User: The target is the bacterial ribonuclease P protein component.

Target sequence: MRKPREFHRVYAEGKRFEGRLMTVFIMPSATGFQRLGITASKKAIGNAVQRNRAKRLLRETFRLSKAKLNELETKFDWVLNARRNLLRVKLEQPLKEFRQIVERVKIFELKIKQGEENVKAEAK

Starting nanobody: QVQLVESGGGLVQVGGSLRLSCVVSGSTLFGLTNGWYRQAPGKRREMVADITFGITINYAGSVKGRFTISRDNAKKTSYLQMNNVKPEDTGVYYCRLRAGIDYWGQGTQVTVSS

This is the structural model for those sequences.
Amino acid sequence: MRKPREFHRVYAEGKRFEGRLMTVFIMPSATGFQRLGITASKKAIGNAVQRNRAKRLLRETFRLSKAKLNELETKFDWVLNARRNLLRVKLEQPLKEFRQIVERVKIFELKIKQGEENVKAEAK
Amino acid sequence: QVQLVESGGGLVQVGGSLRLSCVVSGSTLFGLTNGWYRQAPGKRREMVADITFGITINYAGSVKGRFTISRDNAKKTSYLQMNNVKPEDTGVYYCRLRAGIDYWGQGTQVTVSS
């Protein structure tokens, strides 16, 4: 994700999934790709070293979850917001949590598919 | 990159029907929030109908029961079926796609005459 406004929209209007280590926001993508944005606020996380570590953990979590993300039929824009507890853990925990969140996203994806049938234009 | 092109506007008699189309290029439509807005001269642009995340349909109270939003994801086209049109339906109708940011079409004029 390259434009701040795109990620602000996902953050403001996307579907939210909360975890202990991160909060995840998604919005179906206009592109054909899963896209990633990461936030780590000074208030929630702390100094630049701490924020950079939190961002690195989340980026690696997303990268290593590629096989799980490929189970989704829908491409999403993802915003991963670091929570303070992320600073106290190693990669294994955010990886497990994110994969559990992806399972919840699969349920949301099913709702999208069902809804699309209800709004489908009638063929003649 | 992402473009929305509305069509199907024109002159329609009171009580008549009109179908607006919005063709999307440079993006998918499936699962995205898409809607129709209108603006009459001297008035603010107002929501007419939308499909939120492909799941929820919303209509302005003034058009409920008369207008229907739908879409064809294979053709990347959103439709607004306008039935039993009234003079107050006159205005420029805009297609909106919400995907990271808002994308808007150029608008298509609908004029309801007696």
């Amino acid at each position: 994700m390259r434009k701040p406004r795109e990620f602000h929209r996902v953050y403001a209007e996307g579907k939210r999934f909360e975890g202990r280590l991160m909060t995840v926001f998604i919005m179906p993508s206009a592109t054909g790709f899963q896209r990633l944005g990461i936030t780590a606020s000074k208030k929630a996380i702390g100094n630049a070293v701490q924020r950079n570590r939190a961002k690195r953990l989340l980026r690696e979590t997303f990268r290593l979850s590629k096989a799980k993300l490929n189970e989704l039929e829908t491409k999403f824009d993802w915003v991963l917001n670091a929570r303070r507890n992320l600073l106290r853990v190693k990669l294994e925990q955010p990886l497990k949590e994110f994969r559990q969140i992806v399972e919840r996203v699969k349920i949301f994806e099913l709702k999208i598919k069902q809804g699309e049938e209800n709004v489908k234009a009638e063929a003649k | 990159q992402v473009q929305l092109v509305e069509s199907g506007g024109g002159l329609v008699q009171v009580g008549g029907s009109l179908r607006l189309s919005c063709v999307v290029s440079g993006s998918t439509l499936f699962g995205l929030t898409n809607g129709w807005y209108r603006q009459a001269p001297g008035k603010r642009r107002e929501m007419v109908a939308d499909i939120t995340f492909g799941i929820t349909i919303n209509y302005a109270g003034s058009v409920k029961g008369r207008f229907t939003i739908s879409r064809d994801n294979a053709k990347k086209t959103s439709y607004l079926q306008m039935n039993n049109v009234k003079p107050e339906d006159t205005g420029v109708y805009y297609c909106r796609l919400r995907a990271g940011i808002d994308y808007w079409g150029q608008g298509t004029q609908v004029t309801v005459s007696s």

Reply: Every structure and effect described here comes from a computed prediction of the interface, not from a measurement.

User: Numbering straight along each chain, what happens when the binder's Gly31 is changed to Lys?

Reply: Gly31, in CDR1, hydrogen-bonds through its backbone to the target's Glu116. The mutation is predicted to diminish binding greatly, so the starting design remains the parent. The mutant cannot be placed reliably on the target, which may mean that this part of the loop has no room for a long side chain.

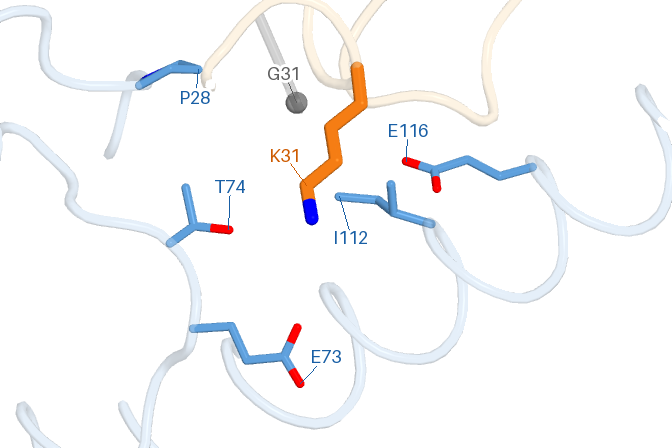
Gly31 to Lys, with the old residue in gray, the new one in orange, and target residues including Ile112 and Glu116 in blue. The close-ups each come from a single predicted structure, whose polar contacts are dashed; only those that persist from model to model count as bonds in the text.

User: What about Gly54 to Phe in CDR2?

Reply: Gly54 makes a backbone-to-backbone hydrogen bond with the target's Glu116. Predicted binding is about the same, and the mutation is not kept. The ring lies against target Lys15 and Phe108, while the binder's Ile55 shifts from target Phe108 and Lys111 to Gly115, Glu116 and Val119. The new packing probably just offsets what is lost.

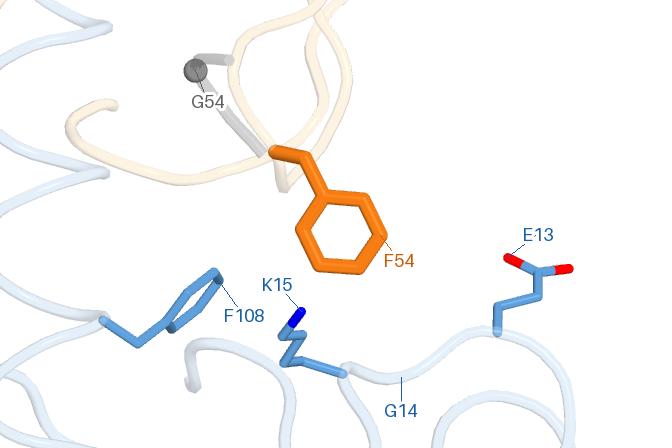
Gly54 to Phe near target Lys15 and Phe108, with the parent overlaid on the new pose.

User: And Leu32 to Ile in CDR1?

Reply: Leu32 rests on the target's Pro28 and Ala30. This swap is predicted to boost binding, and the mutant becomes the parent. Ile32 touches the same residues, so the contacts alone do not explain the gain, though its different shape may fit the surface better.

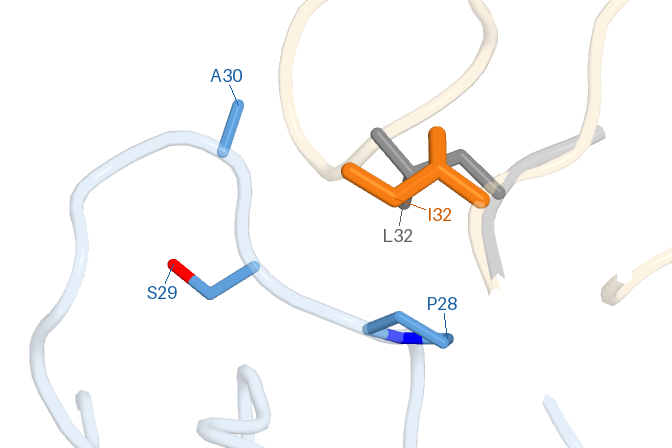
Leu32 to Ile beside target Pro28, Ser29 and Ala30.

User: How does Ala99 to Val fare in CDR3?

Reply: Ala99 only grazes the target's Arg9, Met27 and Ala30. Valine is expected to diminish binding, so alanine stays. Val99 meets target Ser29 and Ala30, but the binder's Ile32 loses Ala30 and its Phe53 loses Met27. The added bulk seems to displace neighbors from their own contacts.

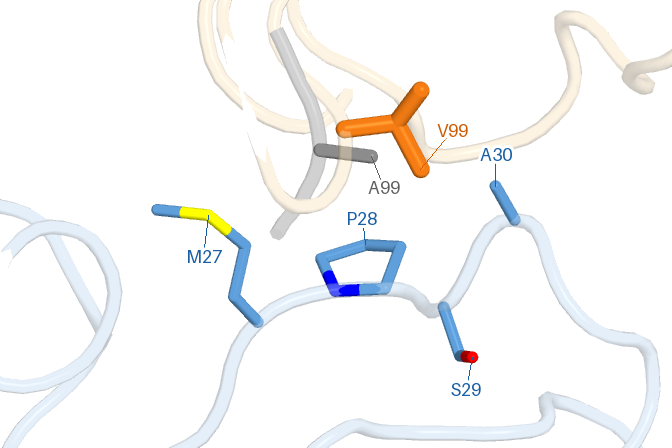
Ala99 to Val with the target stretch from Met27 through Ala30.

User: What does Gly54 to Leu do?

Reply: The parent still has the backbone hydrogen bond between Gly54 and target Glu116. Modelled binding hardly changes, and glycine is retained. Leu54 contacts target Phe108, and the binder's Ile55 moves off Phe108 and Lys111 onto target Gly115 and Glu116. As with phenylalanine, this looks like an even trade of contacts.

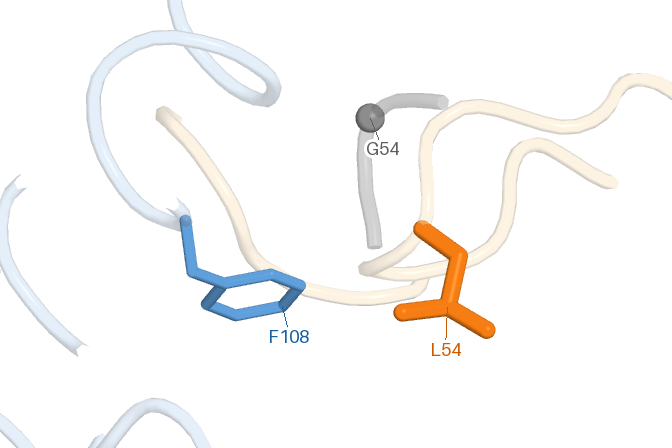
Gly54 to Leu near target Phe108, with the parent overlaid on the new pose.

User: Suppose the binder's Ala99 goes to Lys.

Reply: That replaces the small side chain lying at the edge of target Arg9, Met27 and Ala30. The mutation is predicted to diminish binding sharply and is dropped. No dependable bound arrangement emerges. Size is a plausible cause, as with valine, and a positive charge near the target's Arg9 could add to the penalty.

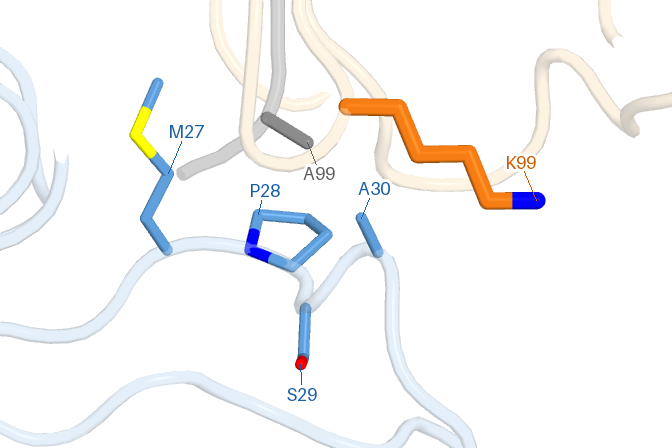
Ala99 to Lys with target Met27, Pro28, Ser29 and Ala30.

User: What about Ile32 to Phe?

Reply: The binder's Ile32 sits against target Pro28 and Ala30. The prediction is essentially unchanged, so isoleucine stays. Phe32 covers both residues and reaches target Ser29 too. The site apparently accommodates a larger nonpolar group without rewarding it.

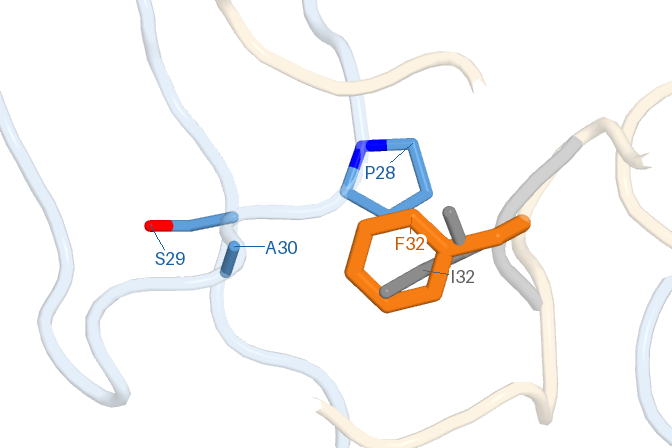
Ile32 to Phe beside target Pro28, Ser29 and Ala30.

User: And Ser27 to Gly, earlier in CDR1?

Reply: Ser27 leans on the target's Ala30. Removing its side chain has little effect on predicted binding, and the parent stands. Gly27 only brushes Ala30, but the binder's Thr28 now packs against that residue and forms a backbone hydrogen bond with it, which may compensate.

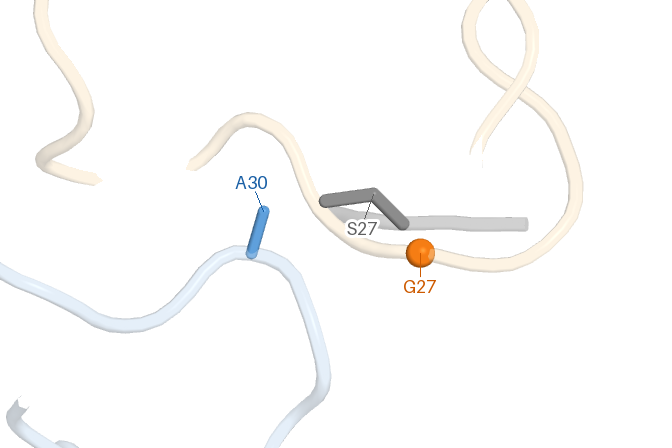
Ser27 to Gly next to target Ala30.

User: What comes of Ile51 to Val in CDR2?

Reply: Ile51 makes a nonpolar contact with the target's Val119. Shortening it is predicted to boost binding, and Val51 joins Ile32 in the parent. Valine still reaches Val119, and the binder's framework Arg71 now packs there too. In CDR3, Arg98 settles against target Arg9 and Ala99 gains a backbone hydrogen bond to it, although Ile101 loses target Glu6. The smaller residue may let the whole binder seat itself a little differently.

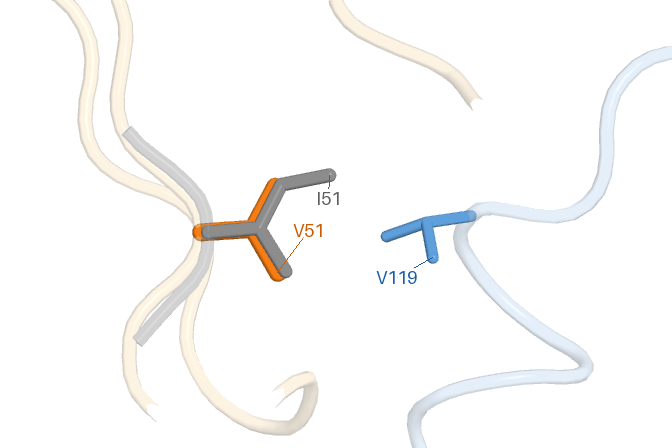
Ile51 to Val next to target Val119.

User: How about Phe53 to Arg in the same loop?

Reply: Phe53 lies on a hydrophobic patch formed by the target's Met27, Pro28 and Phe108. Arginine is predicted to diminish binding and is not adopted. It gives up that packing and ends up near target Lys15. Lost nonpolar contact and repulsion between positive charges probably both contribute.

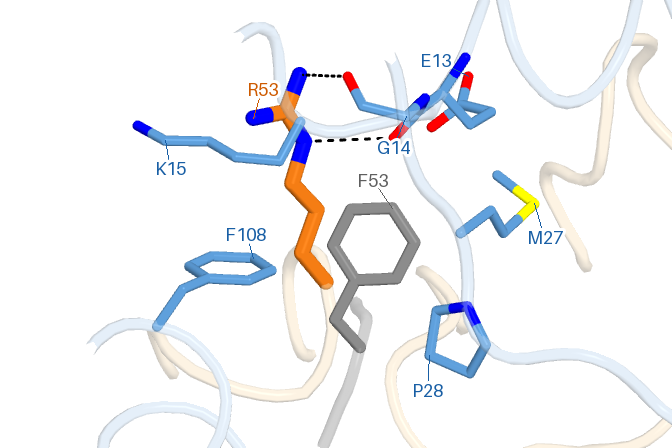
Phe53 to Arg among target residues including Lys15, Met27, Pro28 and Phe108.

User: What if Ile32 goes back to Leu, now that Val51 is present?

Reply: In this parent, Ile32 contacts target Ala30. The reversal is expected to diminish binding, so Ile32 is kept. Leu32 rests on target Pro28 instead, and the binder's Arg98 packing and Ala99 hydrogen bond with target Arg9 both disappear. Leucine trails isoleucine in both backgrounds, and here the shape of residue 32 may affect how CDR3 sits.

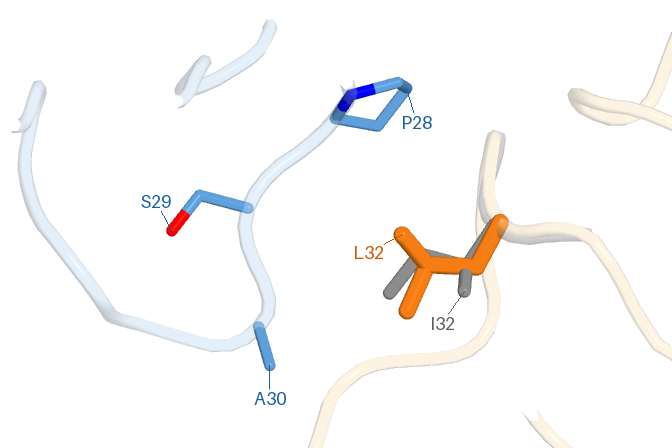
Ile32 to Leu beside target Pro28, Ser29 and Ala30.

User: And Phe53 to Ile?

Reply: The binder's ring spans target Met27, Pro28 and Phe108. Isoleucine is predicted to diminish binding severely, leaving the parent as it is. Ile53 keeps Pro28 and Phe108 but misses Met27. Nearby, the binder's Gly54 loses its hydrogen bond to target Glu116, and its Ile55 comes off Phe108. Being hydrophobic seems insufficient here, and the broad, flat ring may help position the loop.

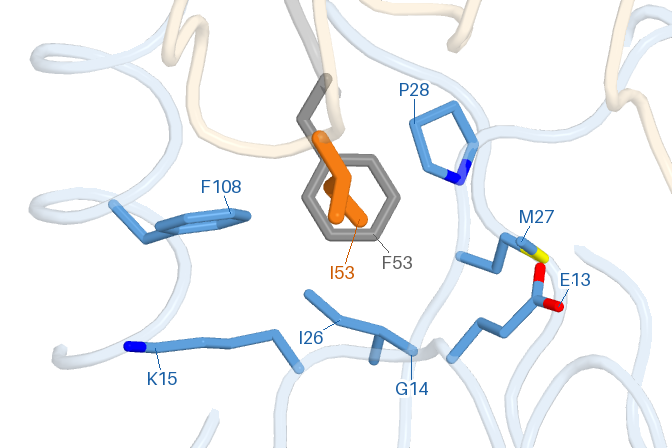
Phe53 to Ile among target residues including Met27, Pro28 and Phe108.

User: What does Ile101 to Leu do in CDR3?

Reply: Ile101 lies along the target's Arg5. Computed binding stays about level, and the mutation is not carried forward. Leu101 moves to target Glu6. The binder's Asp102 gains packing on target Arg9, while its Arg98 packing and Ala99 hydrogen bond there are lost, so the changes appear to cancel.

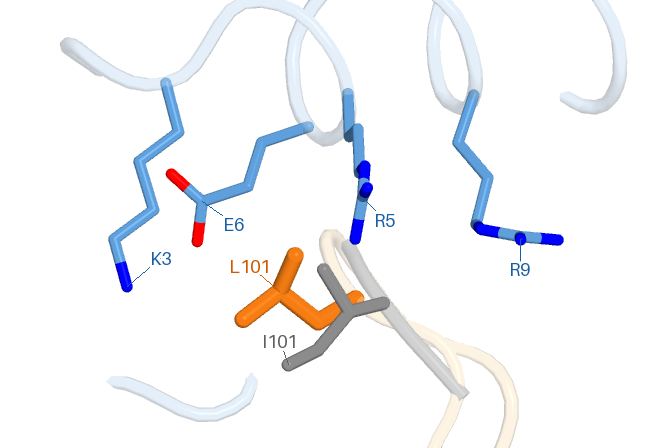
Ile101 to Leu with target Lys3, Arg5, Glu6 and Arg9.

User: What about Ala99 to Leu?

Reply: The binder's Ala99 now hydrogen-bonds through its backbone to target Arg9. Leucine is predicted to diminish binding and is set aside. It reaches target Ala30, but the hydrogen bond goes, the binder's Ile32 loses Ala30, and its Arg98 draws away from Arg9. Together with valine and lysine, this suggests that the position needs a small residue.

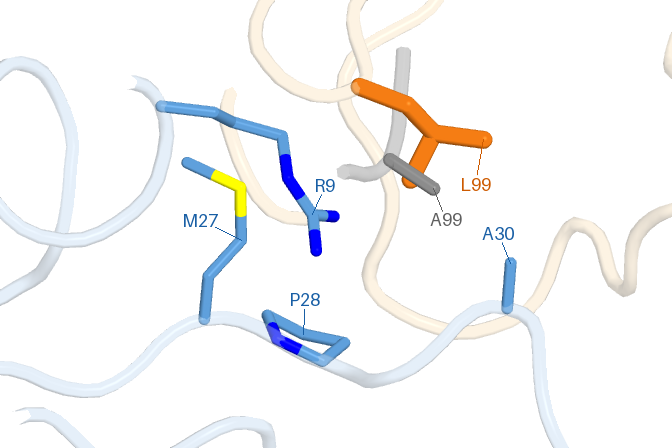
Ala99 to Leu with target Arg9, Met27, Pro28 and Ala30.

User: And the adjacent mutation, Gly100 to Ser?

Reply: Gly100 has only glancing contact with the target's Arg5, Glu6, Arg9 and Met27. Serine is predicted to boost binding, and this mutant becomes the parent. Ser100 hydrogen-bonds to target Glu6, Arg35 and Asp77 and packs against Glu6. The binder's Ile101 shifts from Arg5 to Glu6, and its Tyr103 reaches target Ala30. A small hydroxyl group can both donate and accept hydrogen bonds, which likely suits this cluster of mixed charges.

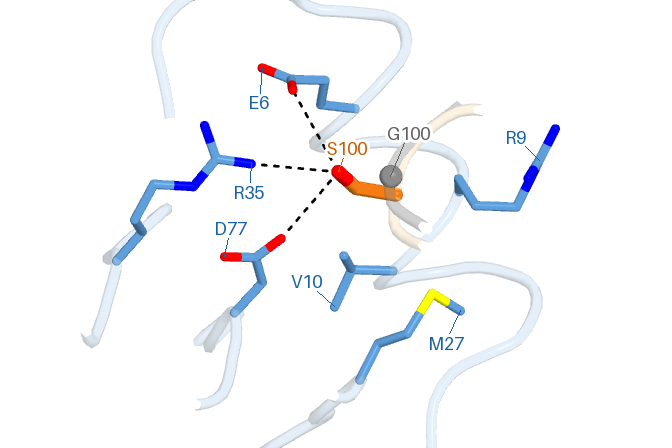
Gly100 to Ser among target residues including Glu6, Arg35 and Asp77.

User: How does Ile32 to Arg fare?

Reply: The binder's Ile32 still rests on target Ala30. The mutation is expected to diminish binding greatly and is discarded. There is no trustworthy pose from which to read contacts, but a long, charged side chain is plausibly a poor match for the small nonpolar surface around target Pro28 and Ala30.

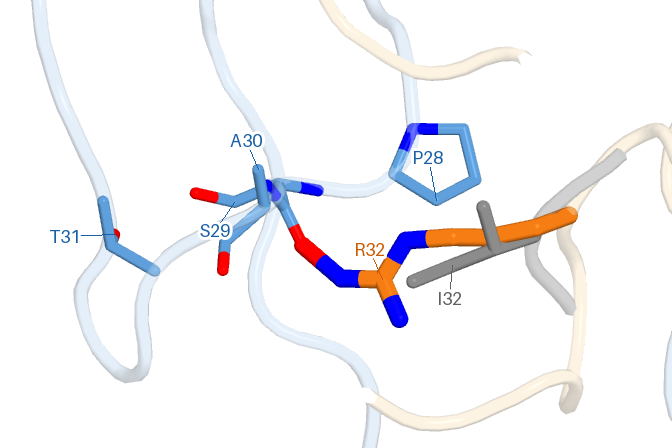
Ile32 to Arg with the target stretch from Pro28 through Thr31.

User: What happens with Gly31 to Ala?

Reply: The binder's Gly31 retains its backbone hydrogen bond to target Glu116. Adding just a methyl group is predicted to diminish binding steeply, so glycine stays. Ala31 lacks that bond and merely skims target Ile112. The binder's Phe30 also loses target Ile112 and Lys113, and its Ser27 loses target Ala30. The loop may depend on a tight fit or a backbone shape that only glycine readily allows.

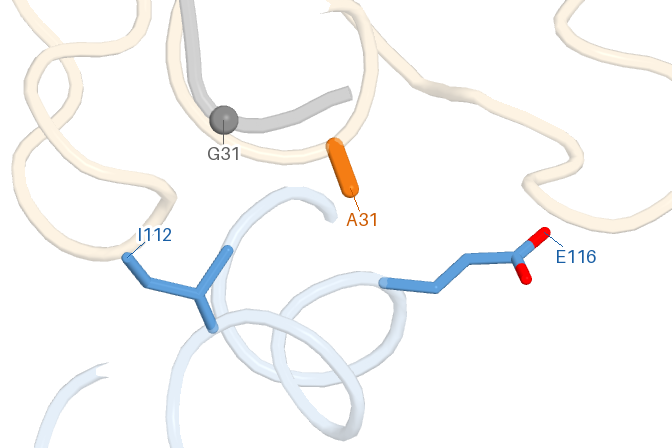
Gly31 to Ala near target Ile112 and Glu116.

User: And Gly31 to Arg?

Reply: The starting point is the same glycine, bonded to target Glu116. Arginine is also predicted to diminish binding by a wide margin and is not kept. It forms salt bridges with target Glu73 and Glu116, and the binder's Leu29 gains contact with target Pro28 through Ala30. Yet the binder's Ser27 and Phe30 lose the same contacts as with alanine. Favorable charge pairs apparently cannot make up for a rearranged CDR1.

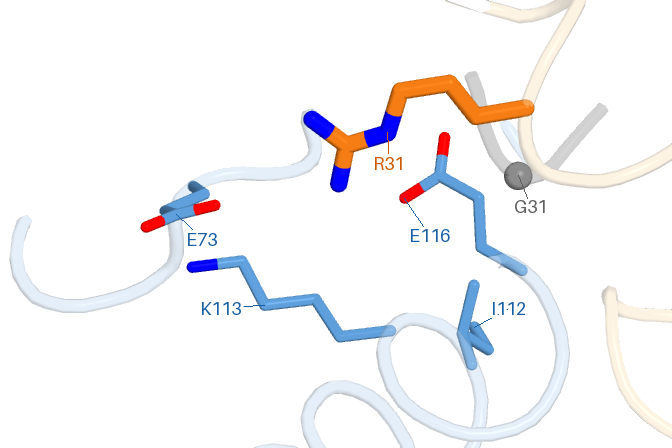
Gly31 to Arg with target Glu73, Ile112, Lys113 and Glu116.

User: What about Phe30 to Leu?

Reply: The binder's Phe30 lies across Ile112, Lys113 and Glu116 on a target helix. Leucine is predicted to diminish binding, so phenylalanine remains. Leu30 holds Ile112 and Glu116 but not Lys113, and Glu116 loses both its hydrogen bond with binder Gly31 and its packing with binder Arg71. The larger ring probably covers the helix better and steadies its neighbors.

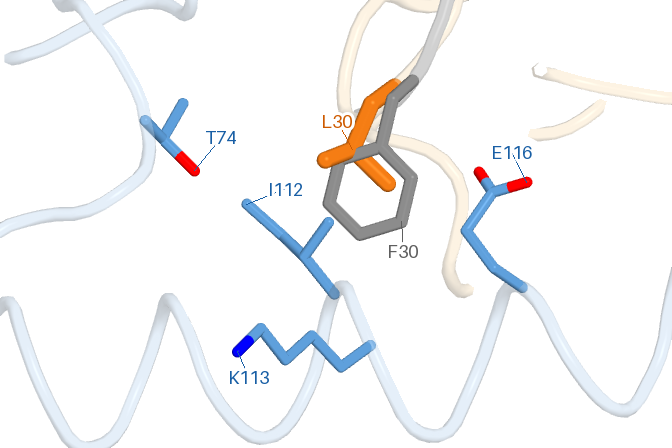
Phe30 to Leu with target Thr74, Ile112, Lys113 and Glu116.

User: Which design is best overall?

Reply: It is the one combining Leu32 to Ile, Ile51 to Val and Gly100 to Ser. Together these mutations are predicted to boost binding greatly over the starting nanobody, and the interface is modelled with confidence.

Final sequence: QVQLVESGGGLVQVGGSLRLSCVVSGSTLFGITNGWYRQAPGKRREMVADVTFGITINYAGSVKGRFTISRDNAKKTSYLQMNNVKPEDTGVYYCRLRASIDYWGQGTQVTVSS

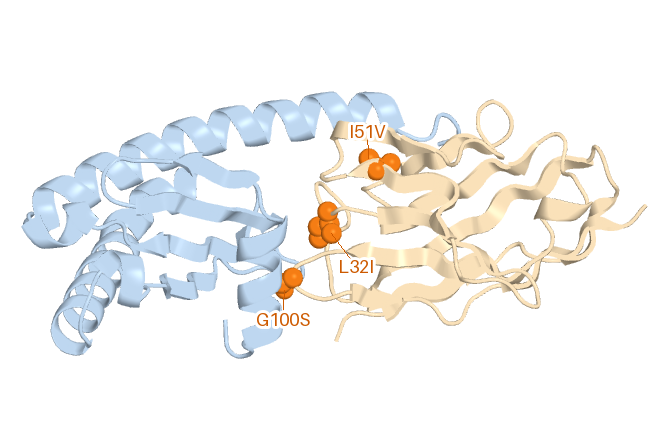
The whole final complex, with the target in pale blue, the binder in pale orange, and the side chains that differ from the start as orange spheres.

User: So what does this target want from a binder?

Reply: The predictions favor aromatic rings at binder positions 30 and 53, the first against target Ile112, Lys113 and Glu116, and the second against Pro28 and Phe108. They also favor glycine at 31, isoleucine or phenylalanine at 32 by target Ala30, and valine at 51 on target Val119. In CDR3, they prefer a small alanine at 99 and a serine at 100 that reaches target Glu6, Arg35 and Asp77.

Other modelled contacts are untested by mutation. The binder's Ile55 rests on target Phe108, Lys111 and Ile112, and its Arg71 pairs with target Glu116 and the backbone of Val119 and Ala121. Its Arg98 and Asp102 form salt bridges with target Glu13 and Arg9, respectively.

Binder positions 27, 54 and 101 tolerate the substitutions tried. For predicted binding, the things to avoid are a side chain at 31, extra bulk at 99, leucine or arginine at 32, and loss of the ring at 30 or 53.